Designing an antibody Fv against the UPF0102 protein DEV87_07050

The target is the UPF0102 protein DEV87_07050 from Bacillota: MQFAQKNFYKKLLGRIGENAAVKELKKQGYKILERNYKTRTGEIDVIASDNGVIAFIEVKTRTSDACGVPAEAITAEKRRKYGLTATAYLVKNKLTEAECRFDAVEVENGQINIIKDAFTL

The starting Fv, numbered sequentially along each chain (H: for heavy, L: for light, no prefix for target residues): VH: QVQLQESGGGLVNLGGSMTLSCVASGFESDLQVMSWVRQTPEKTLELVAAINQFANVIYYPDTLKGRVTISRDNAKKTLYLQMSSLNFEDTALYYCARKGSGLRAIAYWGQGTTVTVSS VL: DIELTQSPPSLPVSLGDQVSISCRSSQSIVSDEFLSSLHWYLQKPGQSPKLVIYKISNRASGVPDRFSGSGSGTDFTLKISRVAAEDLGLYFCSQSKGLPLTFGSGTKLEIK

In silico complex, binder last:
């Protein structure tokens, strides 16, 4: 029961952070194309257009904690799987020749930071 | 000042093999579709191969499948074309090509490298 | 695959003329946000192709305003008002609607 309540709280925080990220992305001129795109290789939190560039966006919701672990680096394996998932979206939508990039949105204590070109594969 | 520089062309015997290279410099982002386009002696432009920004979606014309291979090394900013079983119809000027950001069009062409197939 | 047919294949001109080059597509091309559109290139002798018009009607950087593009559906036109010597060469249309991208048959703009 307590484990299930902790999992619910984490899911709620994730949804709040993602909604805030989407709101800020729209304010910055992004057009949201899809949210929570899943395939067998993984999930992409937000897919959006930034002036004709397809942005695959990871939303990082952080809790401020003096004892918290620093943000973990994205592993090569996670980047590869993310690339496969992004490719599946592009193939499905016949957009394999479209310009694209990988962005991140960091959400911490109501502060939202959009990082364009946050990583490469 | 953006630049595409091809190399690796030259004279090659009928049935031979060769590899072309293209080094890209001055671009702000490496995440773009790249392609090889050749121009025949009759001045016809033909797509030879294309590769997406992730190097995992590749296109070859049916007439070239099985004897060409496109690859890219984004760390070295280099595009490759391997060709084998060359025939006289492969004689052409081979261009490295890259789309322009936001243009949907190829905006950057190298100066080309000539492949001449002889007997 | 999308076939592009240009006409005329050769267009002799005098400097100062107004000219039009036609490109007909085997399939309808509707310009969209990401991929689908039609573009024009100029290739001068001994040089690589250079983008002149992208997305039907937009001039590439450094292209003078005597160049204009238009069209929709299957029929597209490049117009040059007051042809200058630097405008001579081989013109290609190209489509980005689908894989593979394809090029027109070419139109040679040359002095009479």
């Amino acid at each position: 029961m307590q484990f299930a309540q902790k999992n619910f709280y984490k899911k709620l925080l994730g949804r709040i952070g993602e909604n805030a990220a989407v709101k800020e992305l729209k304010k910055q001129g992004y057009k949201i194309l899809e949210r929570n795109y899943k395939t067998r290789t993984g999930e992409i939190d937000v897919i959006a257009s930034d002036n004709g560039v397809i942005a695959f966006i990871e939303v990082k919701t952080r809790t401020s904690d003096a004892c918290g672990v620093p943000a973990e680096a994205i592993t090569a394996e996670k980047r590869r799987k993310y690339g496969l998932t992004a490719t599946a979206y592009l193939v499905k939508n016949k957009l394999t020749e479209a310009e694209c990039r990988f962005d991140a949105v960091e959400v911490e204590n109501g502060q939202i930071n959009i990082i364009k070109d946050a990583f490469t594969l | 000042q953006v630049q595409l520089q091809e190399s690796g062309g030259g004279l090659v015997n009928l049935g031979g093999s060769m590899t072309l290279s293209c080094v890209a410099s001055g671009f702000e982002s490496d995440l773009q579709v790249m392609s090889w386009v050749r121009q025949t002696p009759e001045k016809t432009l033909e797509l030879v191969a294309a590769i997406n920004q992730f190097a995992n979606v590749i296109y070859y014309p049916d007439t070239l499948k099985g004897r060409v291979t496109i690859s890219r090394d984004n760390a070295k900013k280099t595009l490759y074309l391997q060709m084998s079983s060359l025939n006289f119809e492969d004689t052409a000027l081979y261009y490295c090509a890259r789309k322009g950001s936001g243009l949907r069009a190829i905006a950057y062409w190298g100066q080309g490298t000539t492949v001449t197939v002889s007997s | 695959d999308i076939e592009l047919t240009q006409s005329p294949p050769s267009l002799p001109v005098s400097l100062g003329d107004q000219v039009s080059i036609s490109c007909r597509s085997s399939q309808s091309i509707v310009s969209d946000e990401f991929l689908s559109s039609l573009h024009w290139y100029l290739q001068k002798p001994g040089q690589s192709p250079k983008l002149v018009i992208y997305k039907i009607s937009n001039r590439a950087s450094g292209v003078p305003d005597r160049f204009s593009g238009s069209g929709s559906g299957t029929d597209f036109t490049l117009k040059i008002s007051r042809v200058a010597a630097e405008d001579l060469g081989l013109y290609f249309c190209s489509q980005s609607k689908g894989l593979p991208l394809t090029f027109g048959s070419g139109t040679k703009l040359e002095i009479k």

All structures and binding changes here come from computational prediction, and none is a laboratory measurement.

The first trial is H:Arg104Asn in CDR-H3. The starting design has no reliable placement on the target, so the arginine has no assignable partners. For the binder carrying this replacement, predicted association is on par with the start, which remains the incumbent, meaning the best design so far. The variant's placement is just as uncertain, so there is little to learn yet about removing this charge.

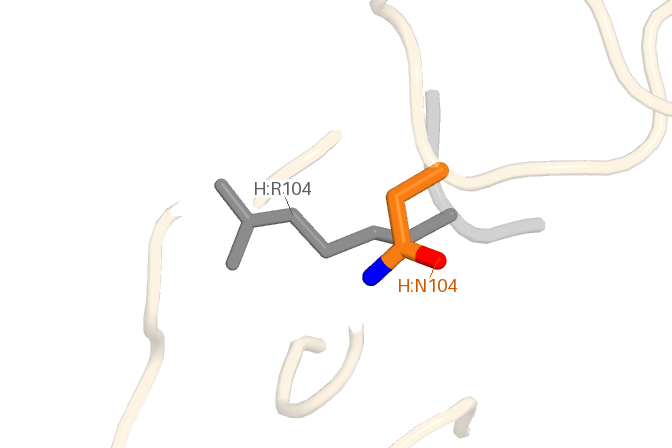
H:Arg104Asn, with the old side chain gray and the new one orange; target residues, blue in these close-ups, are too distant to appear here. The close-ups each come from a single predicted structure, whose polar contacts are dashed; only those that persist from model to model count as bonds in the text.

The second trial pairs H:Phe54Tyr in CDR-H2 with H:Gly102Asp in CDR-H3, again without known contacts for the old residues. Set against the incumbent, this variant is a weaker predicted binder. It still has no settled position, and the cost could come from the added hydroxyl, the acid in place of a flexible glycine, or both.

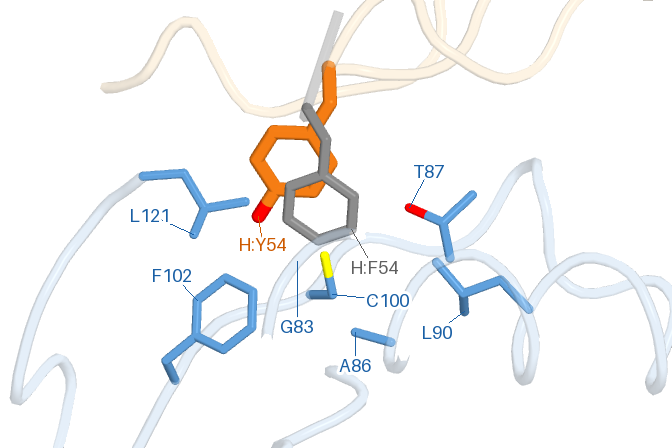
H:Phe54Tyr, shown with target residues including Gly83, Ala86, Leu90, Phe102 and Leu121.

The third trial, H:Ser101Trp, puts a bulky ring in place of a small CDR-H3 serine whose partners are undefined. What it does, basically, is reduce predicted binding. No dependable interface emerges to explain why.

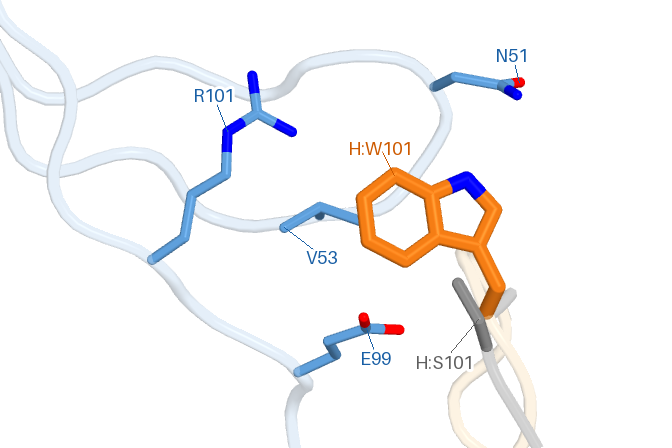
H:Ser101Trp beside target Asn51, Val53, Glu99 and Arg101.

The fourth trial combines H:Leu31Val, H:Phe54Leu, L:Phe34Tyr and L:Leu35Thr, replacing hydrophobic residues in CDR-H1, CDR-H2 and CDR-L1 that have no established contacts. Predicted verdict: a loss. Each side chain becomes smaller or more polar, which may remove useful nonpolar surface, but the complex remains too uncertain to say.

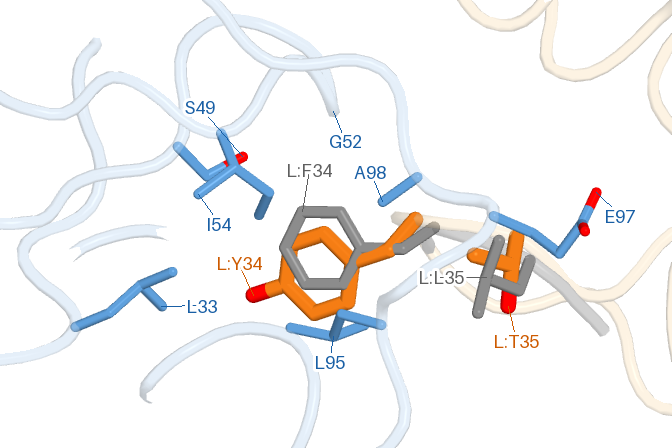
L:Phe34Tyr and L:Leu35Thr, with target residues including Ser49, Ile54, Leu95 and Glu97.

The fifth trial introduces H:Ser101Glu and H:Leu103Arg into CDR-H3 of the still unplaced starting design. Computed for this pair: tighter binding, making it the new incumbent. The Fv now takes a defined position, with both new residues forming backbone hydrogen bonds to Glu99 in a target loop. The charged side chains may favor a CDR-H3 shape that presents its main chain to that glutamate, though neither replacement can be credited alone.

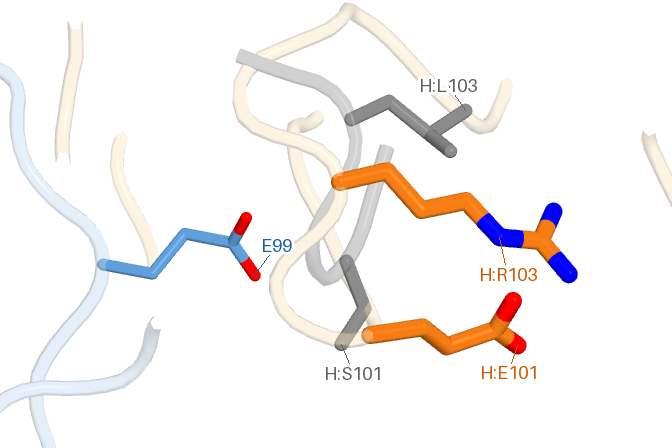
H:Ser101Glu and H:Leu103Arg with target Glu99.

The sixth trial makes H:Ala55Leu, H:Asn56Gly, H:Arg103Leu and L:Leu35Met. In the incumbent, H:Ala55 has no consistent partner, H:Asn56 hydrogen bonds to and rests against helical Thr87, H:Arg103 bonds to Glu99, and L:Leu35 lies against Leu95, Glu97 and Ala98. The set leaves the Fv a far weaker binder in the prediction and is dropped. The defined placement disappears altogether. Undoing part of the previous change is a plausible cause, but contact sites in CDR-H2 and CDR-L1 are altered too.

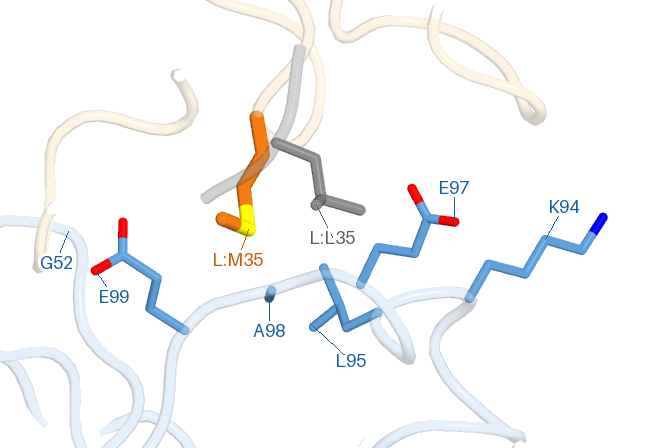
L:Leu35Met, with the variant overlaid on the earlier design's pose, near target residues including Leu95, Glu97 and Ala98.

The seventh trial brings H:Glu28Trp, H:Asp30Glu, H:Asn52Arg and H:Arg104Asn. The two CDR-H1 acids have no lasting contacts, H:Asn52 in CDR-H2 only grazes Thr96, and H:Arg104 makes a backbone hydrogen bond to Glu99. For the binder carrying all four, predicted association is favored over the incumbent, and they carry forward.

H:Arg52 now reaches Leu90 and hydrogen bonds to the backbone of Thr96 and Ala98, a job suited to its length and multiple donors. H:Glu30 rests on Leu121 and bonds to its backbone, H:Trp28 brushes Thr120, and H:Asn104 keeps the Glu99 bond. Nearby, H:Phe27 gains Asp117 and H:Leu31 shifts from Thr120 to Cys100 and Arg101, while H:Ser29 loses its bond to Asp117 and H:Gln32 leaves Glu99. The longer reach at H:52 and H:30 is a likely contributor, although neither is tested alone.

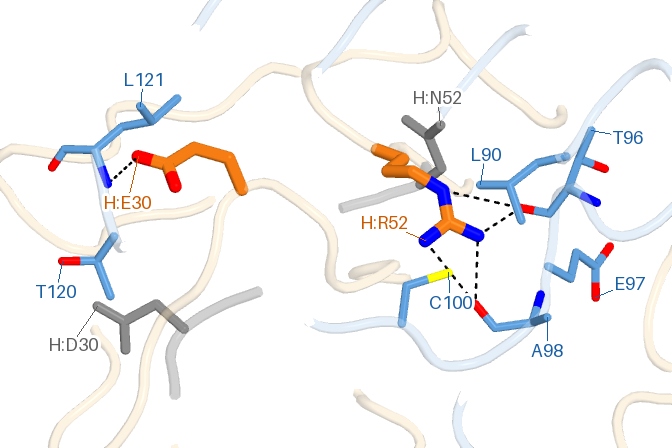
H:Asn52Arg and H:Asp30Glu, with target residues including Leu90, Thr96, Ala98 and Leu121.

The eighth trial is H:Val33Ile in CDR-H1, where valine sits against Glu97. Set against the incumbent, this variant is a stronger predicted binder and takes its place. Isoleucine keeps that contact, and H:Phe54 gains packing against the strand residues Cys100 and Phe102, although L:Glu33 loses its hydrogen bond to the Gly52 backbone. The extra carbon may help indirectly, by adjusting how the neighboring CDR-H2 sits.

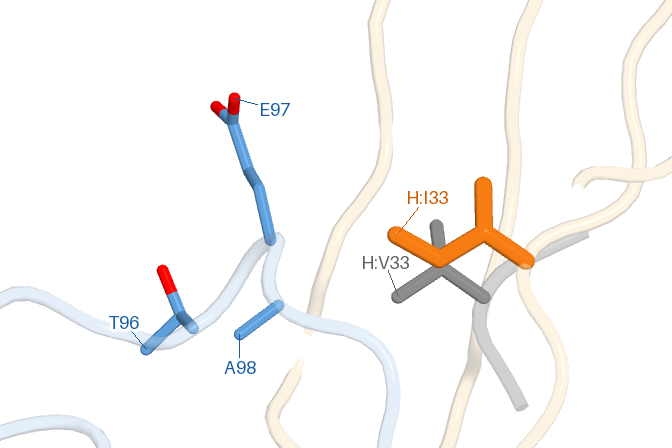
H:Val33Ile beside target Thr96, Glu97 and Ala98.

The ninth trial combines H:Asn104Gln with L:Phe34Tyr. The asparagine has its backbone bond to Glu99, and the phenylalanine lies against Ser49, Gly52, Ile54 and Leu95. What the pair does, basically, is leave predicted binding about as it was, so the incumbent stays. Both residues keep their contacts, the tyrosine adds a hydrogen bond to Ser49, and L:Glu33 regains its Gly52 bond. Such bonds may only repay the cost of taking polar groups out of water.

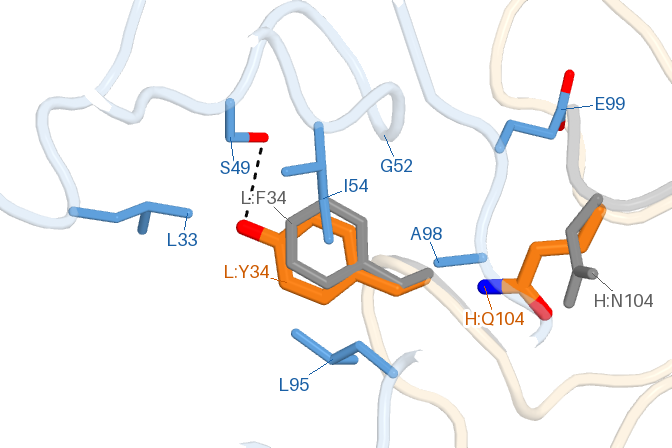
L:Phe34Tyr and H:Asn104Gln, with target residues including Ser49, Gly52, Ile54, Leu95 and Glu99.

The tenth trial is L:Pro100Arg in CDR-L3, where proline makes no persistent contact with the target. Predicted verdict: a gain, and the replacement is kept. Arginine makes no persistent contact either. Elsewhere, H:Ile33 moves from Glu97 to Glu99, H:Val57 moves from Thr96 to Glu97, and L:Glu33 bonds to the Gly52 backbone. Direct contacts do not explain the result; a less constrained loop or added positive charge facing an acidic patch might.

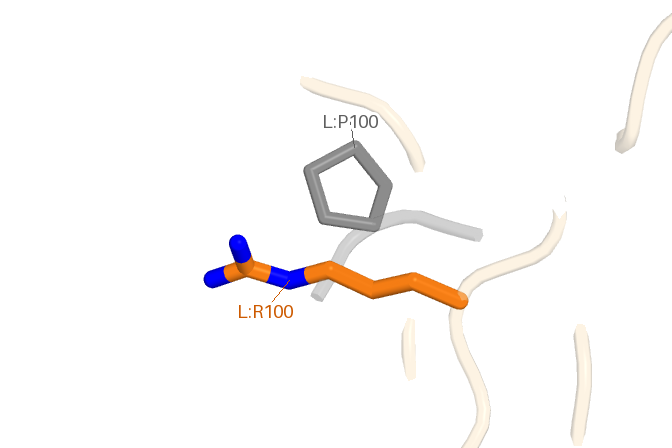
L:Pro100Arg, with no target residue near enough to draw.

The eleventh trial makes H:Ile33Val, H:Lys99Arg, H:Glu101Ile and L:Ser31Asn. Beforehand, H:Ile33 presses on Glu99, H:Lys99 just reaches it, H:Glu101 skims Asn51, Val53 and Glu99, and L:Ser31 has no regular partner. Computed for this set: much weaker binding, so it is discarded.

Of the new residues, only H:Ile101 stays in touch with the target, lightly, at Glu99 and Asp117. H:Gly100 and H:Arg103 lose their backbone bonds to Glu99, and L:Glu33 loses its Gly52 bond. Disruption around Glu99 is the likely cost, though it cannot be pinned on one replacement.

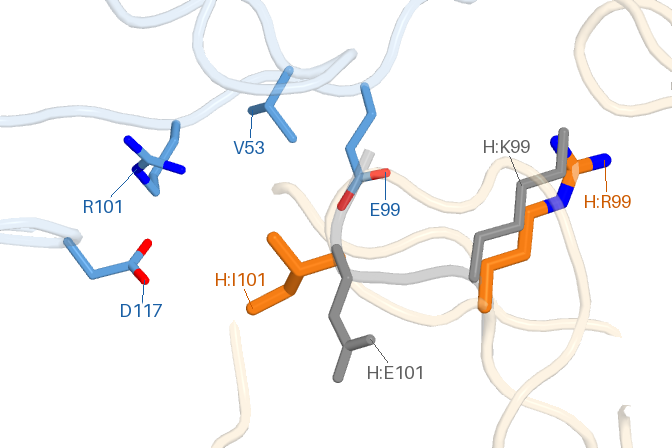
H:Glu101Ile and H:Lys99Arg with target Val53, Glu99, Arg101 and Asp117.

The twelfth trial pairs H:Phe54Asn with H:Asn104Arg. The phenylalanine nestles among Gly83, Ala86 and Leu90 on a helix, plus Phe102 and Leu121, while H:Asn104 bonds to Glu99. The pair leaves the Fv a weaker predicted binder and is not kept. H:Asn54 retains only a glancing contact with Leu121, H:Arg104 preserves the backbone bond, and L:Glu33 comes away from Gly52. Losing the ring is the likelier cause, since a small polar amide fills a hydrophobic pocket poorly.

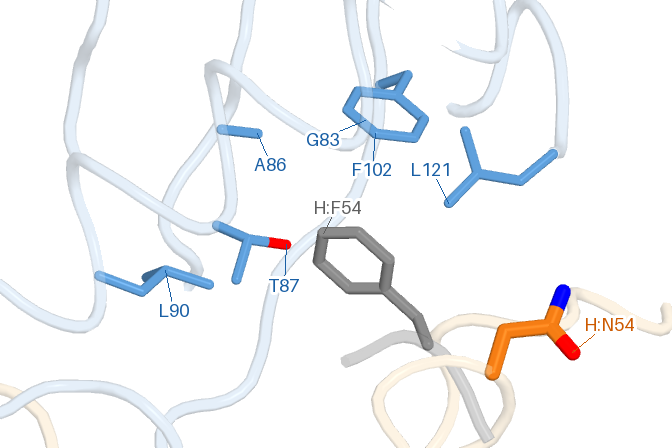
H:Phe54Asn with target Gly83, Ala86, Thr87, Leu90, Phe102 and Leu121.

The thirteenth trial is L:Glu33Thr in CDR-L1. The glutamate lies against Gly52 and hydrogen bonds to its backbone and to Ser49. With threonine, predicted association is on par with the incumbent, which is retained. The shorter side chain only grazes those two residues, suggesting that the glutamate's bonds contribute little overall.

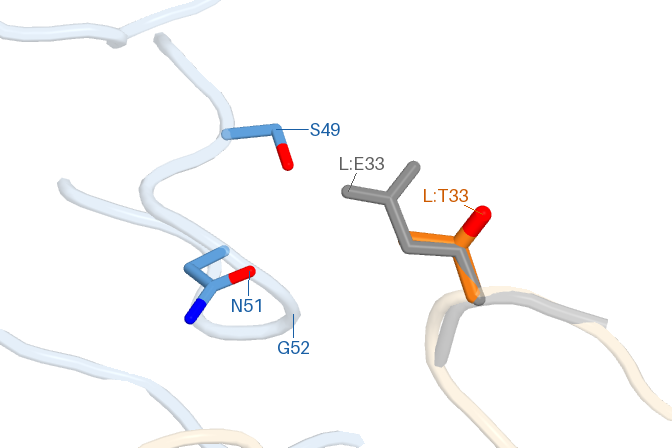
L:Glu33Thr beside target Ser49, Asn51 and Gly52.

The fourteenth trial is H:Gly102His, at a CDR-H3 glycine with a backbone hydrogen bond to Glu99. Set against the incumbent, the variant is modelled as a weaker binder. Histidine finds no stable contact, H:Arg103 also loses its Glu99 bond, and L:Glu33 loses its bond to Gly52. Glycine probably permits a turn that larger residues disfavor, which would also fit the loss in the second trial, where aspartate occupies this position.

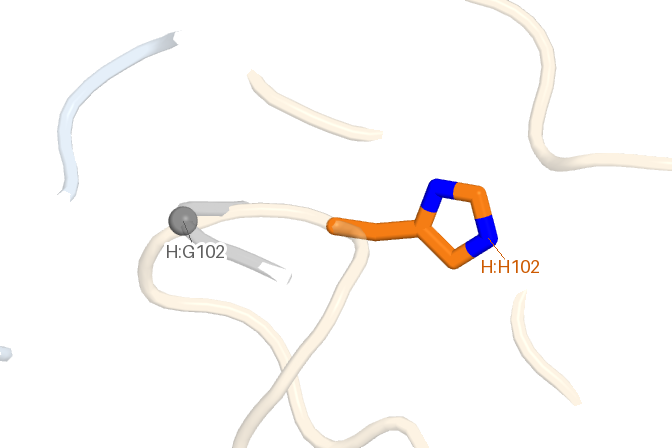
H:Gly102His, with the old binder overlaid on the new pose and no target residue near enough to draw.

The best design overall is the one from the tenth trial, predicted to bind far better than the start and with a confidently modelled interface. It carries H:Glu28Trp, H:Asp30Glu, H:Val33Ile, H:Asn52Arg, H:Ser101Glu, H:Leu103Arg, H:Arg104Asn and L:Pro100Arg.

Its sequence is: VH: QVQLQESGGGLVNLGGSMTLSCVASGFWSELQIMSWVRQTPEKTLELVAAIRQFANVIYYPDTLKGRVTISRDNAKKTLYLQMSSLNFEDTALYYCARKGEGRNAIAYWGQGTTVTVSS VL: DIELTQSPPSLPVSLGDQVSISCRSSQSIVSDEFLSSLHWYLQKPGQSPKLVIYKISNRASGVPDRFSGSGSGTDFTLKISRVAAEDLGLYFCSQSKGLRLTFGSGTKLEIK

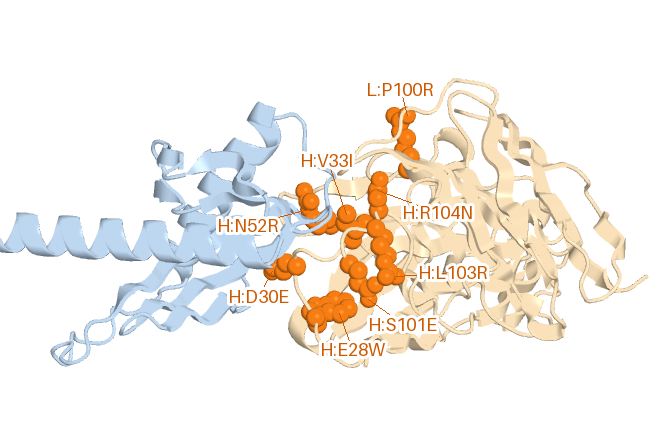
The whole final complex, with the target pale blue, the binder pale orange and side chains that differ from the start as orange spheres.

For this target, the predictions favor a CDR-H3 that holds Glu99 through backbone hydrogen bonds from H:Gly100, H:Gly102, H:Arg103 and H:Asn104. That arrangement goes with glycine at H:102 and the pairing of H:Glu101 with H:Arg103, whereas H:104 keeps its bond as arginine, asparagine or glutamine. The favored designs also use a long donor, H:Arg52, to reach the backbone of Thr96 and Ala98.

Around this polar center, the predictions favor hydrophobic packing: H:Phe54 in the pocket by Leu90 and Phe102, H:Leu31 along Cys100 to Phe102, H:Phe27 on Asp117 and Thr120, and an aromatic ring at L:34 against Ile54 and Leu95. H:Ile33, H:Val57, L:Leu35 and L:Leu99 line the loop from Leu95 to Glu99. Isoleucine is preferred to valine at H:33, and arginine to proline at L:100.

The predictions argue against adding a side chain at H:102 and, less directly because other replacements are mostly involved, against giving up the phenylalanine at H:54 or placing large hydrophobic residues at H:101 or H:103. Extra hydrogen bonds from CDR-L1 to Ser49 and Gly52 are expected to offer little.